# Changing a nanobody's loops against a DUF4143 domain-containing protein

The nanobody covered a mostly helical surface of its target, a DUF4143 domain-containing protein. Alanine, valine, glycine and leucine formed a nonpolar strip along one helix, with charged side chains toward either end. All structures here were predicted, and every gain or loss of binding was computed from them rather than measured.

Target sequence: MTEQPLRTGDASSLHMRLSALSNLLGGVRYRYASEEKLHAVMAGLMREAGHAFEHEYRLDQHNRADFWLDGLVIEVKVDGSIGDAMRQVERYIGLPQVRGVLLAGTPSWASTPLLKRPAFHGKPFHMVRLQRQAL

Starting nanobody: QVQLQESGGGLVQPGGSLRLSCAASGSSFIFLSAGWYRQTPGNQRELVATIVAGGITKYADSLKGRFTISRENAENTVYLQMNSLKPEDTAIYYCKYRVIGNDVKEYDYWGQGTQVTVSS

In silico complex, binder last:
Amino acid sequence: MTEQPLRTGDASSLHMRLSALSNLLGGVRYRYASEEKLHAVMAGLMREAGHAFEHEYRLDQHNRADFWLDGLVIEVKVDGSIGDAMRQVERYIGLPQVRGVLLAGTPSWASTPLLKRPAFHGKPFHMVRLQRQAL
Amino acid sequence: QVQLQESGGGLVQPGGSLRLSCAASGSSFIFLSAGWYRQTPGNQRELVATIVAGGITKYADSLKGRFTISRENAENTVYLQMNSLKPEDTAIYYCKYRVIGNDVKEYDYWGQGTQVTVSS
Repeated sequence: MTEQPLRTGDASSLHMRLSALSNLLGGVRYRYASEEKLHAVMAGLMREAGHAFEHEYRLDQHNRADFWLDGLVIEVKVDGSIGDAMRQVERYIGLPQVRGVLLAGTPSWASTPLLKRPAFHGKPFHMVRLQRQAL
Repeated sequence: QVQLQESGGGLVQPGGSLRLSCAASGSSFIFLSAGWYRQTPGNQRELVATIVAGGITKYADSLKGRFTISRENAENTVYLQMNSLKPEDTAIYYCKYRVIGNDVKEYDYWGQGTQVTVSS
């Protein structure tokens, strides 16, 4: 804790980590019957690519991340609106231990560019579409 | 159960090229990763290359860009393009898939191996 304190380069490193996760998770067509199985596939992909993570990680009394990767949250959405999803992203961003967020969604809005972004306090945010293959 | 069909091995002169194929068939699965390994008599299997879902690849350092792993998603087929082959590349080459089955468990499947011989 010593002589190399904080640098804004950590945000650039976090952005690169989010891009790598986004490319990994977005490059697969998912076959699943339930959200639980979707999470299992995502976990397998991340494990095989060498990412360390926790599944269903409790950040505090009121918040649990679908996936936690040393400061990064991955939130998985299989339904619902982008508005609700972004409100949940904003809750994560408000937590001091959260350094960046990846929103991964199966709905088509997950691939749509955001025309106006909420304030994220300088913390990196990515969104990726999880493409589903019909069973 | 998933079956792997390897092909493309054979005899080739130094400096030549071969393309190994590994096609998966049988029960449906979700692809996690695949890799090529090689083995010479008396030695452990050596990792050659891996590809994960999403396209990230890794290679053994000793290959120095001579080999390329790739995947054709529509055919469930993984390839190893081997260029500038040397006699020390002579080995049995095995493919391996790691997948998630319908029971949401991870499984490894191995091919039977295909001989690659690099010789004058």

Residues are numbered sequentially along each chain, not by an antibody scheme. All three binding loops met the target at the start: CDR1 through Ile30, Leu32 and Ser33, CDR2 through Val52, and CDR3 through Arg98, Ile100, Val104 and Glu106.

## Round 1: V52W

With V52W, the binder was predicted to bind the target far less avidly. In CDR2, Val52 had rested against the target's Glu48 and Ala49, whereas the tryptophan variant could not be placed reliably. The large indole ring probably did not fit, and the starting design was kept.

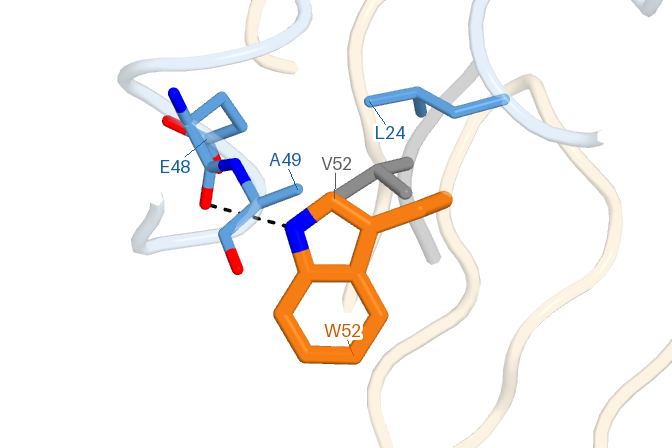
V52W beside target Leu24, Glu48 and Ala49, with the old side chain gray, the new one orange and the target's residues blue. These views use one predicted model apiece and draw its polar contacts as dashes; the description keeps to bonds found in a majority of the models.

## Round 2: I100T

In the prediction, I100T rendered the binder stickier toward the target. Ile100 in CDR3 had packed against target Val41, which threonine only grazed. The binder's Leu32 and Ser33 also lost their packing against target Gly44 and Glu48, respectively. These losses did not explain the gain, although a shorter side chain may have suited the site. I100T was carried forward.

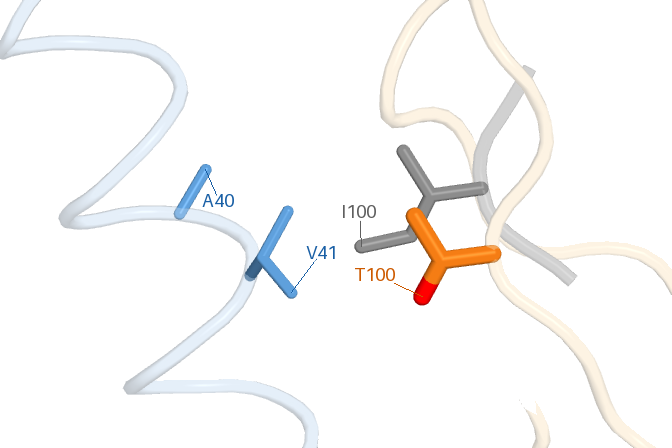
I100T beside target Ala40 and Val41.

## Round 3: G54K

According to the structural model, G54K greatly decreased binding relative to the best design so far. Gly54 in CDR2 had just brushed target Leu24, and with lysine no convincing complex emerged. A long, charged side chain may have been unwelcome beside leucine, or the loop may have needed glycine's backbone freedom. Glycine stayed.

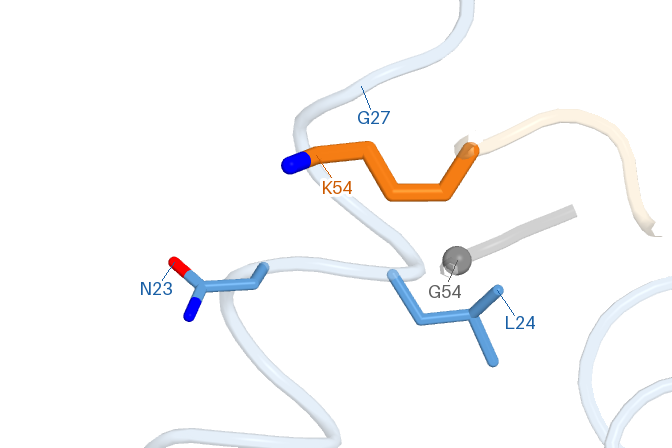
G54K beside target Asn23, Leu24 and Gly27.

## Round 4: V52I

With V52I, the binder was expected to hold the target much less tightly. Its Val52 had lain against target Ala49, but adding a single methylene group left the binding arrangement uncertain. Together with the tryptophan result, this suggested little room beyond valine, which was retained.

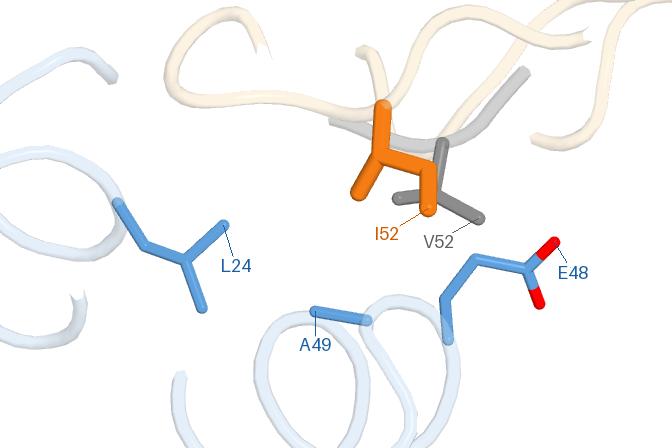
V52I beside target Leu24, Glu48 and Ala49.

## Round 5: V104T

V104T made the modelled binder far less sticky. Val104 in CDR3 had leaned on target Lys37, and threonine kept that contact while also reaching target Val41, so the contacts did not account for the loss. Because threonine resembles valine with a hydroxyl in place of a methyl, partial burial of a polar group was one possible cost. The change was dropped.

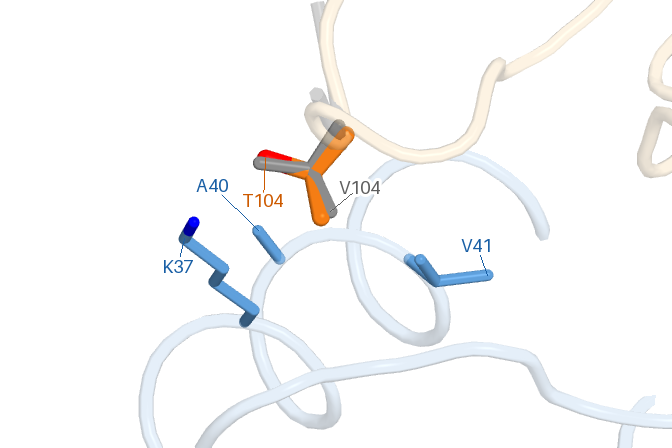
V104T beside target Lys37, Ala40 and Val41.

## Round 6: G55Q

The model indicated that G55Q decreased binding. Gly55 in CDR2 had made no consistent contact with the target. Glutamine formed a hydrogen bond to the backbone of target Asn23, and the binder shifted position. The new bond apparently did not repay the cost of moving or of losing a flexible glycine, and Gly55 remained.

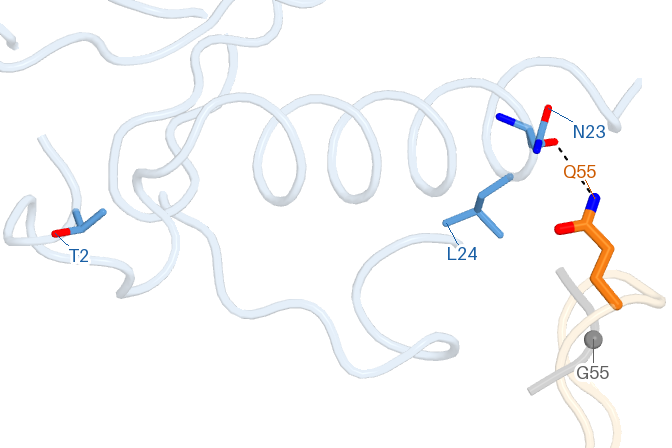
G55Q beside target Thr2, Asn23 and Leu24.

## Round 7: S33H

With S33H, the binder was predicted to bind far less avidly. Histidine preserved the hydrogen bond from this CDR1 position to target Glu48, but the binder moved, and its Arg98 no longer packed against that glutamate. The ring may have crowded a site shared by CDR1 and CDR3. Serine was kept.

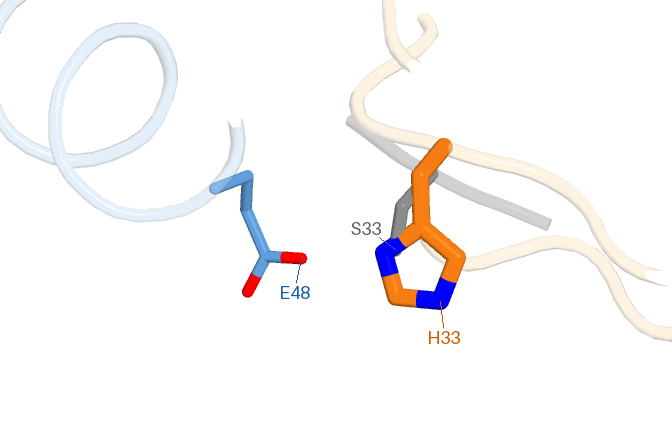
S33H beside target Glu48.

## Round 8: I30S

I30S rendered the binder stickier in the computed complex. Ile30 in CDR1 had made nonpolar contact with target Val28 and Val41. Serine still met Val41 and also formed hydrogen bonds to target Lys37 and the backbone of target Arg31. A small hydroxyl side chain could thus use polar partners that isoleucine could not, a plausible source of the gain.

The binder also resettled. Its Leu32, Ser33 and Thr100 gained packing against target Gly44, Glu48 and Lys37, respectively, while its Leu32 drew away from target Glu48 and its Val52 from target Ala49. I30S/I100T became the best design so far.

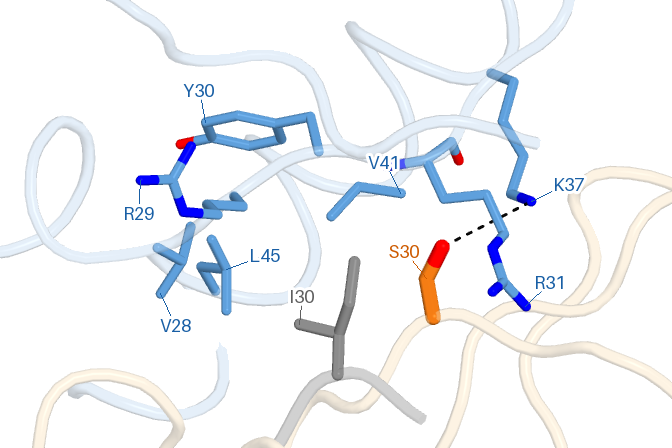
I30S among target residues including Val28, Arg31, Lys37 and Val41.

## Round 9: V104G

According to the model, V104G sharply decreased binding. The binder's Val104 had by now nestled against target Glu36 and Lys37, whereas glycine scarcely reached Lys37 and Ala40. Target Lys37 also lost its hydrogen bonds with binder Ser30 and Asn102 and its packing with binder Thr100. Valine may have held the lysine in place for these partners, and it was retained.

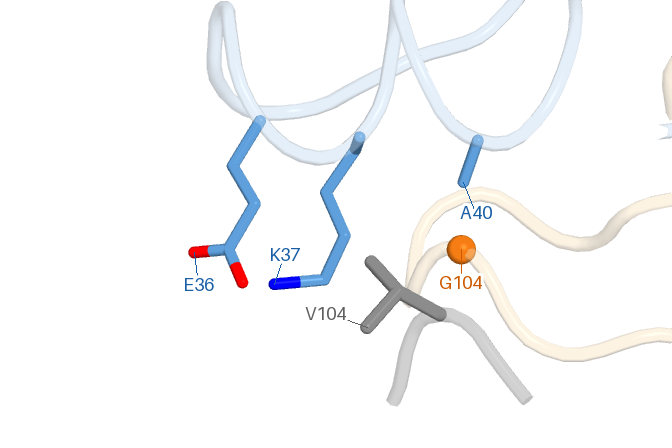
V104G beside target Glu36, Lys37 and Ala40.

## Round 10: E106P

With E106P, the binder's expected hold on the target was much weaker. Glu106 in CDR3 had formed a salt bridge with target Arg47, despite lying near the like charge of target Glu48. The proline variant had no dependable placement. Proline both removed the charge and constrained the backbone, and either could have mattered. The change was discarded.

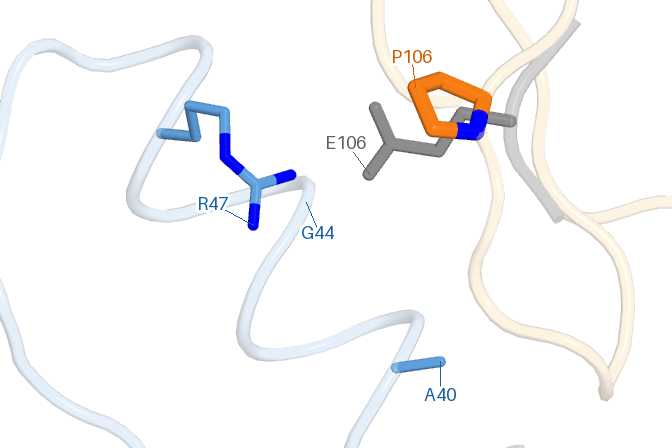
E106P laid onto the earlier design's pose, beside target Ala40, Gly44 and Arg47.

## Round 11: L32Q/S33N

In the prediction, L32Q/S33N left the binder far less sticky. In CDR1, Leu32 had covered target Gly44 and Leu45, while Ser33 had packed against and hydrogen-bonded to target Glu48. No clear binding mode survived. Glutamine may have been too polar for its patch, or asparagine too bulky, but their effects could not be separated. Neither was kept.

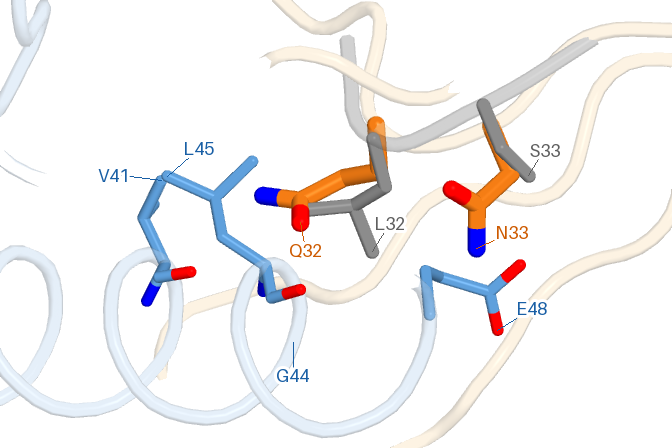
L32Q/S33N laid onto the earlier design's pose, beside target Val41, Gly44, Leu45 and Glu48.

## Round 12: S30Y

By the model's estimate, S30Y greatly decreased binding. The binder's Ser30 had sat against target Val41, hydrogen-bonded to target Lys37 and the Arg31 backbone. With tyrosine, the complex was poorly defined. Tyrosine also has a hydroxyl, but its ring probably held that group too far out to make the same bonds. Serine stayed.

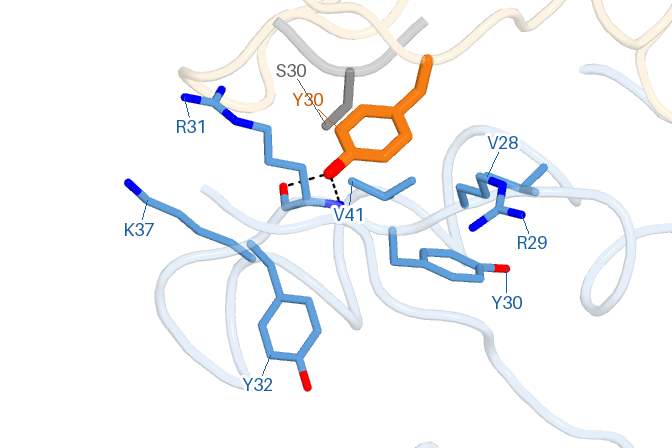
S30Y among target residues including Val28, Arg31, Lys37 and Val41.

## Round 13: S33K/T100E

With S33K/T100E, the binder was predicted to bind much less avidly. Its Ser33 had bonded to target Glu48, and its Thr100 had rested on target Lys37 and Val41. Although each new side chain offered a charge opposite to a target neighbour's, the variant found no reliable fit. Either may have been too long or too costly to strip of water. The pair was set aside.

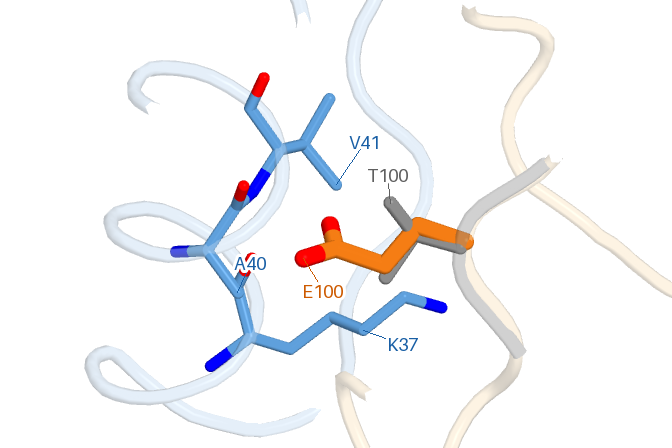
T100E laid onto the earlier design's pose, beside target Lys37, Ala40 and Val41.

## Round 14: S33R

S33R rendered the modelled binder far less sticky. Arginine might in principle have replaced serine's hydrogen bond to target Glu48 with a salt bridge, but no trustworthy complex resulted. Every replacement tried at binder position 33 was larger than serine, which suggested that space mattered more than charge. Ser33 remained.

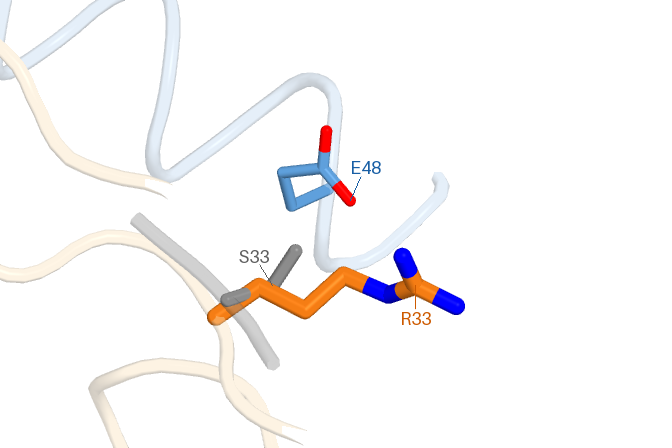
S33R beside target Glu48.

## Round 15: T100V/V104P

According to the structural model, T100V/V104P increased binding. In CDR3, Val100 kept threonine's packing against target Lys37 and Val41, and Pro104 kept valine's against target Glu36 and Lys37. Both now also lay against target Ala40. Valine may have matched the nonpolar strip better, and proline may have steadied the loop, but neither was tested alone. Both were carried forward.

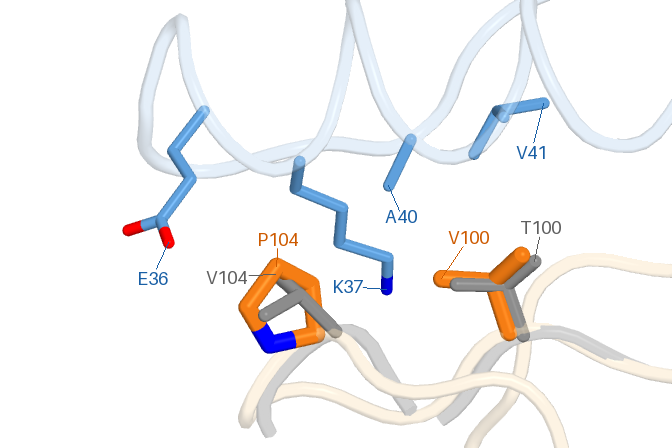
T100V/V104P beside target Glu36, Lys37, Ala40 and Val41.

## The I30S/I100V/V104P design

The best design overall differed from the start by I30S/I100V/V104P. It was predicted to bind far better than the starting nanobody, and its interface was modelled with confidence.

Final nanobody: QVQLQESGGGLVQPGGSLRLSCAASGSSFSFLSAGWYRQTPGNQRELVATIVAGGITKYADSLKGRFTISRENAENTVYLQMNSLKPEDTAIYYCKYRVVGNDPKEYDYWGQGTQVTVSS

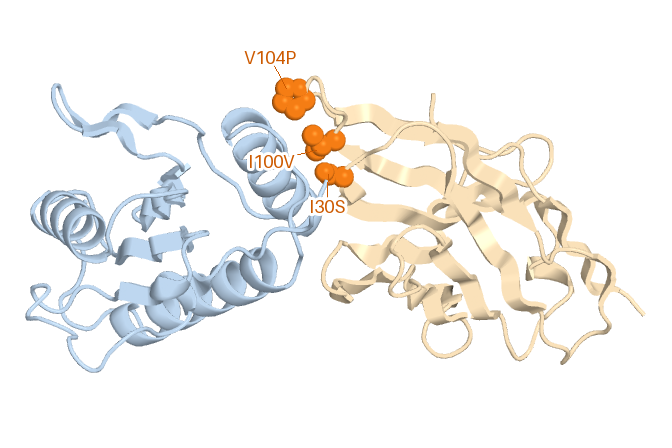
The whole final complex, with the target pale blue, the binder pale orange and the side chains that differ from the start as orange spheres.

## What this target wants from a binder

The predictions favored small hydrogen-bonding side chains at both ends of the nonpolar strip. Binder Ser30 engaged target Lys37 and the Arg31 backbone, and binder Ser33 engaged target Glu48. Along the strip they favored nonpolar cover, with binder Leu32 over target Val41, Gly44 and Leu45, and the compact binder pair Val100 and Pro104 around target Lys37 and Ala40.

The binder's Asn102 added a hydrogen bond to target Lys37, and its Val52 fitted against target Glu48. Its Arg98 and Glu106 formed salt bridges with target Glu48 and Arg47, respectively.

The predictions disfavored extra bulk at binder positions 30, 33 and 52, long side chains in place of Gly54 or Gly55, threonine or glycine at 104, and proline at 106. Where a replacement was larger, the offer of a hydrogen bond or an opposite charge was not enough to improve predicted binding.